The target was a CsbD-like domain-containing protein from Actinomycetaceae.

Target sequence: MANEFVDKIKEGATEAFDRAKEFGQKAADKAGQLGDAAKEKFEDIKDELTDKDHGDKAEEKASEAGDKAKDAGEKVKDAASDAGDAAKEKFEDIKENLSDNN

Starting minibinder sequence: SLSPFQREFIRLLNSIQRELGEKMRNIIEAADRLISAADNLPNASSGRAIEFYIDEMERAIDDIFEALREYFESVDEGRDEKLRFARQ

Predicted starting complex, target first:
Amino acid sequence: MANEFVDKIKEGATEAFDRAKEFGQKAADKAGQLGDAAKEKFEDIKDELTDKDHGDKAEEKASEAGDKAKDAGEKVKDAASDAGDAAKEKFEDIKENLSDNN
Amino acid sequence: SLSPFQREFIRLLNSIQRELGEKMRNIIEAADRLISAADNLPNASSGRAIEFYIDEMERAIDDIFEALREYFESVDEGRDEKLRFARQ
């Protein structure tokens, strides 16, 4: 009886950490897509800003990079927020089970 | 009423939950800085202003990766603490 209760709590805590890891990986995946592509675009834009004949291209590329960076940032933010909410829910469930001593 | 074991385990879980929440907020704040820099690009009136906001975006991206790394470290540390506590 007491061993079953403790085992249930350990299982719930393990699930909470697995969920935190899963949702953190979603945020990391979104950030990974951003990191590689953004570095290349940023270097191209900086090079074109120093070329007076290509200033209009640099402005257009900067606007496009900004839009993509904004989208990726929002996806990272959403994934991190979802991970935090999911992990919090699991930790609260575990604490309620411990407090109820069921 | 809670046993001494249950009370200490809840305290451990609360501490871990707070730390993970703080690390997650850091990721969100870095992402907000990226979004803010991107939102300012249309208002840039010069090549220097464009370059400034691009540099801000690069820094924010670096901060996102650092915050993610710290989050995963906190997850691993919290799991290890739970395992050590459960063995007692």

All structures and effects on binding described here were computed from a model's assessment of the interface, and none was measured.

Trial 1 changed the binder's L to F at position 20, I to Q at position 54 and L to E at position 68, and came out behind the starting design in the prediction. The original side chains had met nonpolar target residues: L20 touched F91, I54 reached F42 and I45, and L68 lay against A27 and A28. The variant could not be placed reliably. Polar groups probably suited those surfaces poorly, though no single mutation could be blamed.

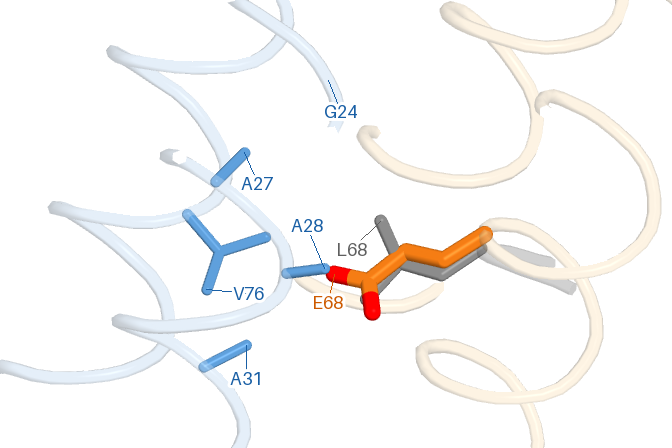
L to E at position 68, with the old side chain gray, the new one orange and target residues, including A27 and A28, blue. Only one of the repeated predictions is pictured each time, with dashes for its possible hydrogen bonds; the text goes by what most predictions agree on, which may be fewer bonds.

Trial 2, I to N at position 35, was expected to hurt binding. From the binder's first helix, I35 had covered target K70, G73 and E74. The new pose was uncertain, but a glycine leaves a shallow hollow on a helix, which isoleucine plausibly filled better than polar asparagine.

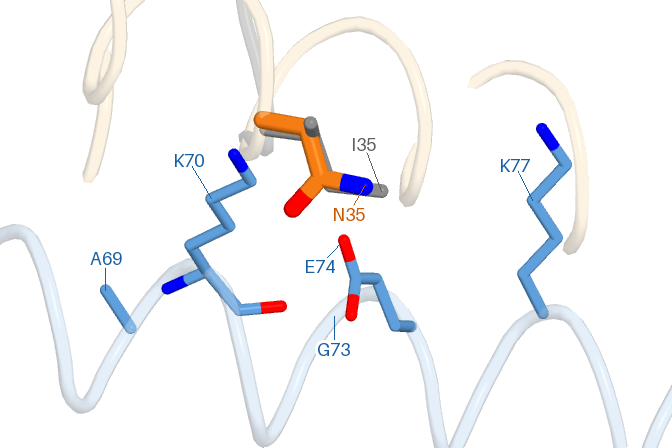
I to N at position 35, laid onto the earlier pose beside target K70, G73 and E74.

In trial 3, D to E at position 39 left the prediction about level. Either acid rested against target K70 and formed a salt bridge with it, so the extra length apparently added little.

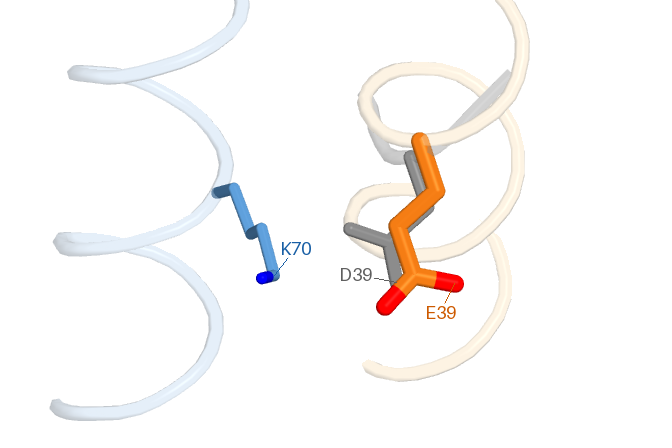
D to E at position 39, with target K70.

Trial 4 swapped Y to L at position 71 and fell behind in the prediction. On the binder's second helix, Y71 had lain over target A20 and G24 and hydrogen bonded to the backbone of A20. Leucine offers neither a flat ring nor a hydroxyl, a likely reason for the loss, although the variant gave no dependable pose.

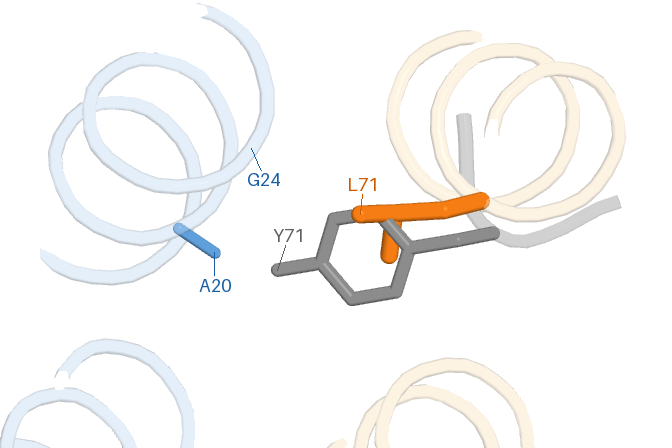
Y to L at position 71, with target A20 and G24.

Trial 5 changed P to E at position 42 and came out ahead in the prediction, replacing the starting design as the incumbent. The proline had made no lasting contact with the target. Glutamate reached target S63, G66 and D67, hydrogen bonded to the D67 backbone and formed a salt bridge with K70. These gains seemed to outweigh the nearby negative charge of D67, and removing a proline may also have steadied the binder's helix.

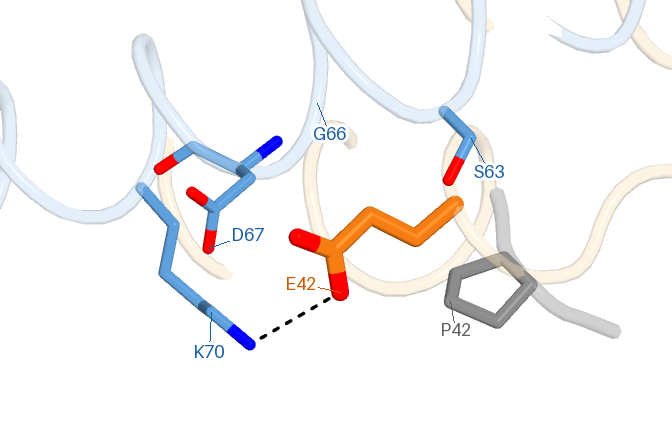
P to E at position 42, with target S63, G66, D67 and K70.

Trial 6 combined F to T at position 72, V to N at position 75 and K to E at position 82, with little predicted effect. T72 gave up the ring's contacts with target K21, G24, Q25 and A28, while N75 gained a hydrogen bond to the backbone of target F17. E82 still touched target A13 and F17 but lost the bond to T14. Gains and losses may have cancelled, and the incumbent stayed.

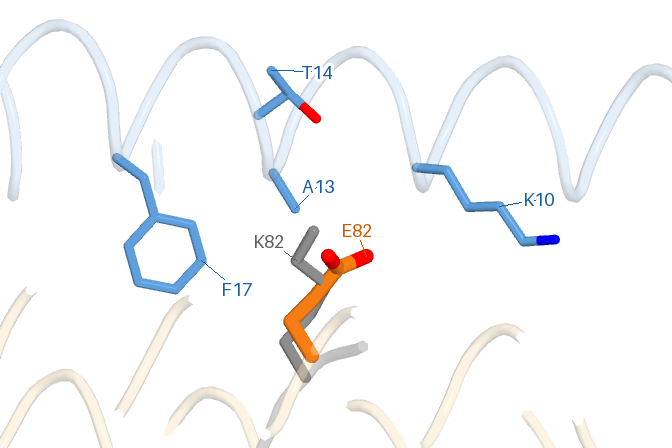
K to E at position 82, with target A13, T14 and F17.

With L to F at position 41, trial 7 landed far behind in the prediction. Binder L41 had sat against target A62. No trustworthy pose emerged, but the space beside that alanine may have been too tight for a rigid ring, even though both side chains are hydrophobic.

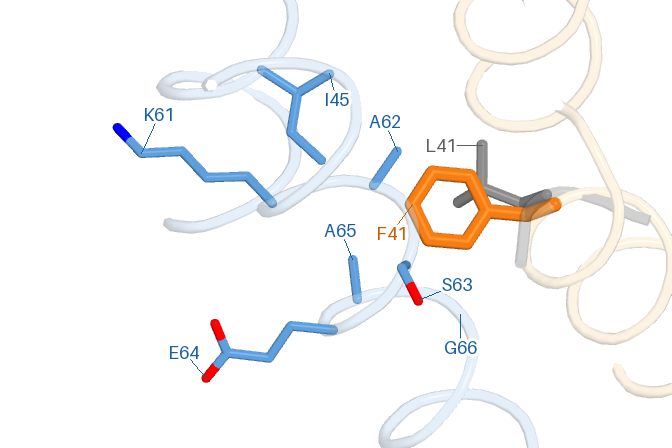
L to F at position 41, laid onto the earlier pose near target I45, A62 and G66.

Trial 8 brought together L to P at position 20, A to G at position 31 and I to V at position 54, and was expected to hurt badly. In the incumbent, L20 had touched target F91, A31 target K77, and I54 target F42 and I45. Proline and glycine both tend to destabilize helices, and valine has a shorter reach than isoleucine. Any of these could have contributed, and the modelled complex was too uncertain to say more.

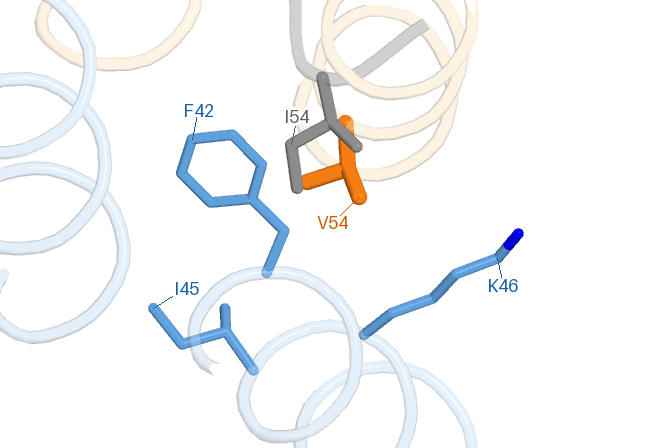
I to V at position 54, with target F42, I45 and K46.

In trial 9, F to V at position 9, I to W at position 35 and R to L at position 79 put the design far behind in the prediction. Binder F9 had met target I9, I35 had covered the patch around target G73, and R79 had touched target F17 while pairing with D18. The variant's placement was unresolved. Lost nonpolar surface, crowding by tryptophan and a missing salt bridge were all possible causes.

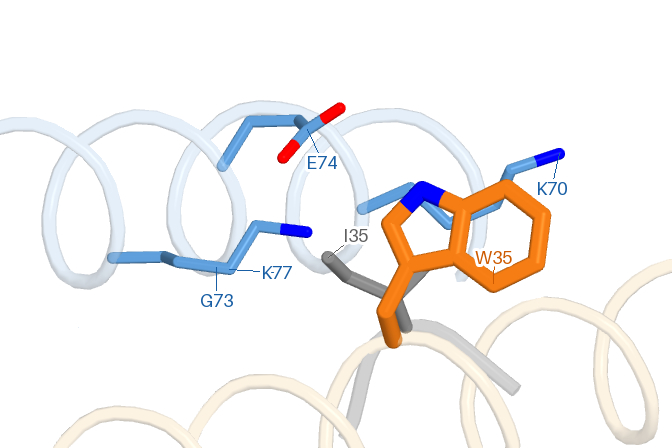
I to W at position 35, with target K70, G73 and E74.

Trial 10, S to T at position 1, was expected neither to help nor to hurt. The serine at the binder's tip had no stable partner, and threonine only grazed target N102, probably too little to matter.

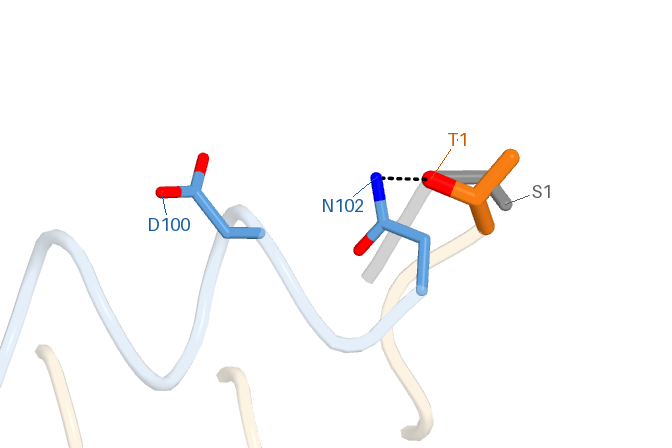
S to T at position 1, with target D100 and N102.

Trial 11 changed I to Y at position 61 and came out behind in the prediction. Binder I61 had nestled against target L34 in a nonpolar part of the interface. Tyrosine may have been too bulky there, though no reliable pose was available to show a clash.

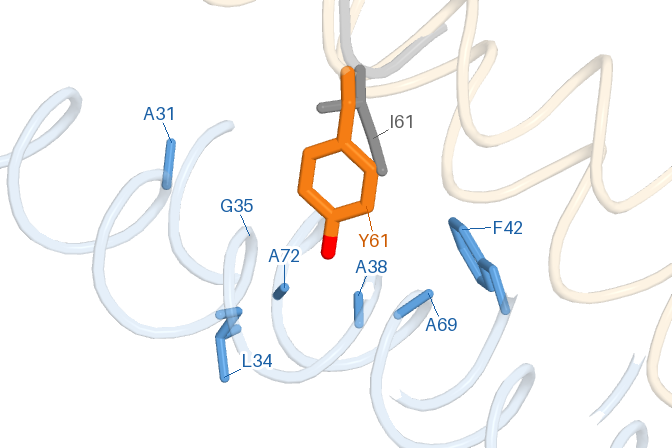
I to Y at position 61, with target L34, A38 and F42.

Trial 12 combined I to V at position 27, L to Y at position 34 and K to F at position 82, and came out far ahead in the prediction. V27 kept the contact with target A80. The binder's L34 had touched only the target's L34, whereas Y34 also reached target A69 and G73. F82 lost the hydrogen bond to target T14 but added I9 and K10 to the contacts with A13 and F17. Broader coverage by the two rings was a plausible explanation, although no mutation was tested alone. All three joined E42 in the new incumbent.

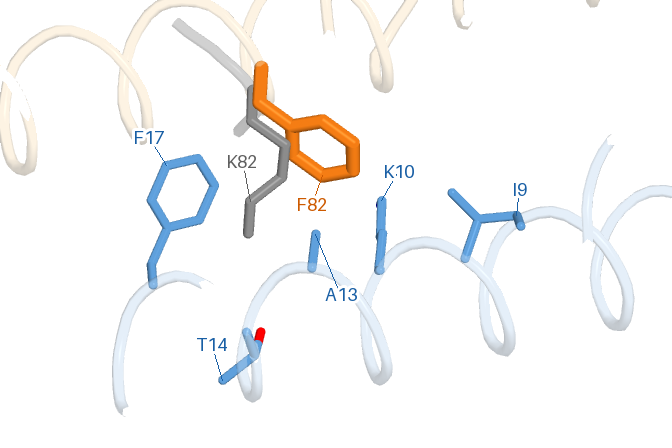
K to F at position 82, with target I9, K10, A13 and F17.

Trial 13 applied D to E at position 39 to this incumbent, and the prediction hardly moved. Glutamate still touched target K70 but this time lost the salt bridge. That pairing may have been dispensable because binder E42 also engaged the same lysine.

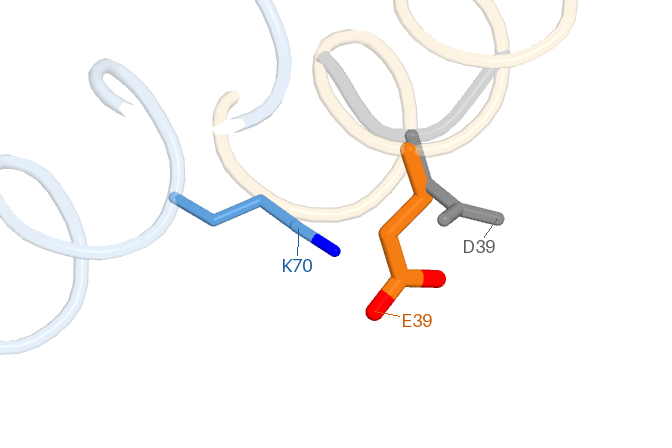
D to E at position 39, beside target K70.

Trial 14 changed L to V at position 20, L to R at position 41 and I to R at position 50, a set expected to hurt severely. V20 no longer reached target F91. R41 lost target A62 and merely brushed I45 and G66, while R50 kept target L49 but lost E59 and A62. Long, charged side chains seemed ill suited to the surface around A62, though the shortening at position 20 may have shared the blame.

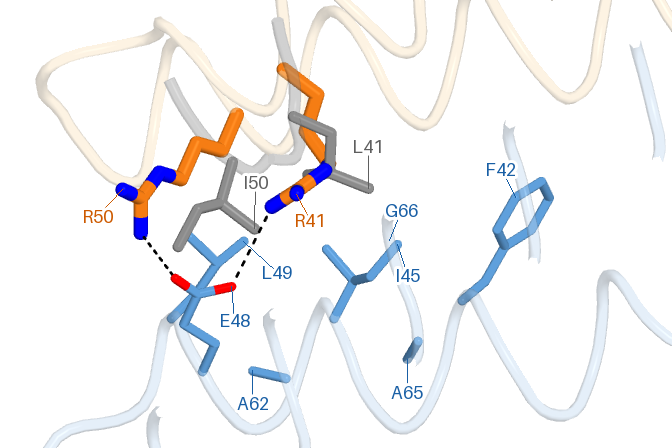
I to R at position 50 and L to R at position 41, with target I45, L49, A62 and G66.

In trial 15, L to F at position 2, E to D at position 42 and I to T at position 61 roughly tied with the incumbent in the prediction and were not kept. F2 added target N102 to its contact with S99. D42 covered less surface than glutamate but hydrogen bonded to target S63 and preserved the K70 salt bridge. T61 still met target L34, suggesting that this site accepted a smaller side chain more readily than a larger one.

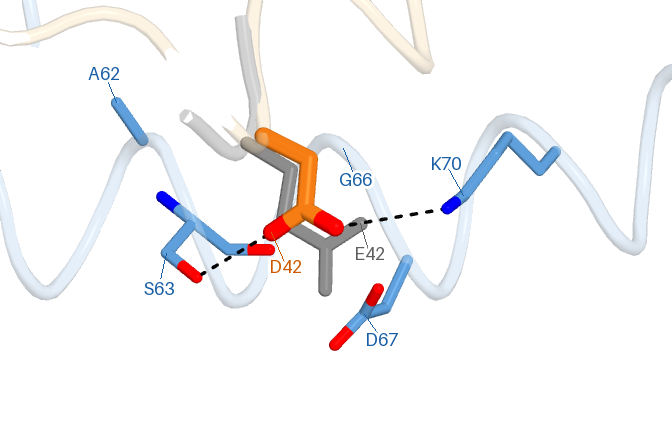
E to D at position 42, with target S63, D67 and K70.

Trial 16, R to N at position 87, was expected to help binding and became the incumbent. The arginine, near the end of the second helix, had made no persistent target contact, whereas asparagine hydrogen bonded to target K10. Removing a positive charge near that lysine may have helped too.

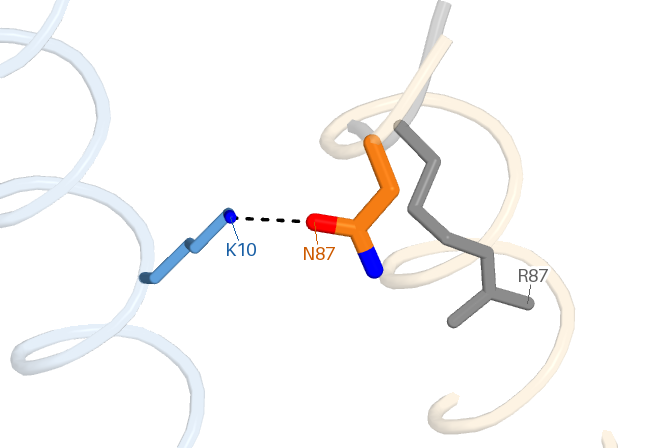
R to N at position 87, with target K10.

Trial 17 changed E to W at position 51 and came out about even in the prediction, leaving the incumbent in place. Tryptophan kept the glutamate's contact with target L49 and added K46. The contacts did not explain why this brought no gain.

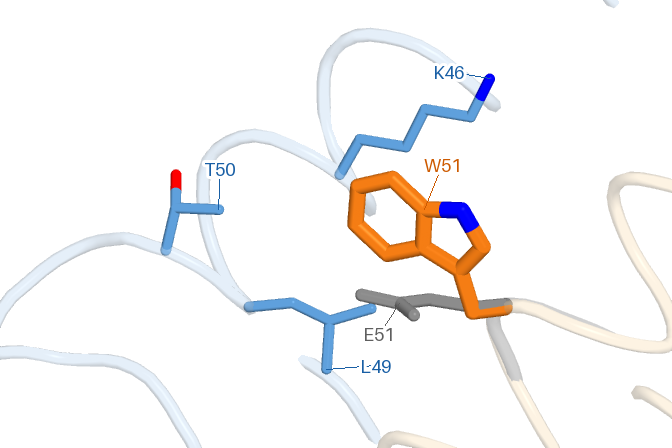
E to W at position 51, with target K46, L49 and T50.

The best design overall came from trial 16 and stood far ahead of the start in the prediction. It carried V27, Y34, E42, F82 and N87.

Final sequence: SLSPFQREFIRLLNSIQRELGEKMRNVIEAADRYISAADNLENASSGRAIEFYIDEMERAIDDIFEALREYFESVDEGRDEFLRFANQ

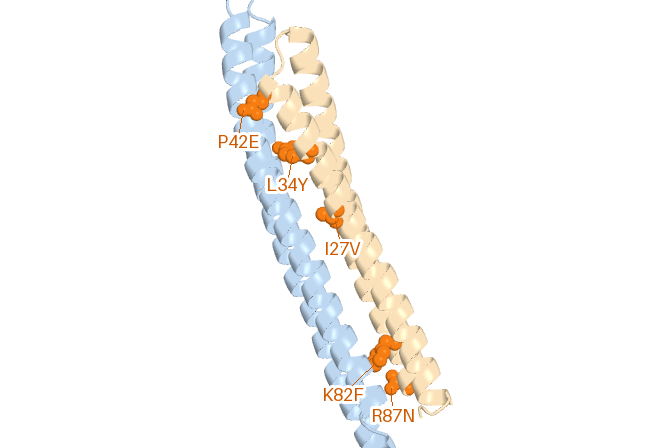
The final complex, with the target pale blue, the binder pale orange and side chains that differ from the start as orange spheres.

Against this target, the predictions favored two binder helices presenting well-fitted nonpolar side chains to surfaces rich in alanine and glycine. Single mutations made the clearest case for binder I35 over target G73, L41 against A62, a compact residue such as I61 beside L34, and Y71 across A20 and G24. The aromatic residues Y34 and F82 were favored as a set with V27, while support for keeping L20 near target F91 and I54 near target F42 came only from combined mutations.

Among polar contacts, the predictions favored an acid at binder position 42 for target K70 and asparagine at position 87 for target K10. Binder positions 1, 39 and 51 tolerated the substitutions tried. The changes to avoid, by these predictions, were bulky rings at positions 41 and 61, asparagine at 35 and leucine at 71. Less certainly, the same went for helix breakers within the first helix and charges at the nonpolar positions 41, 50 and 68.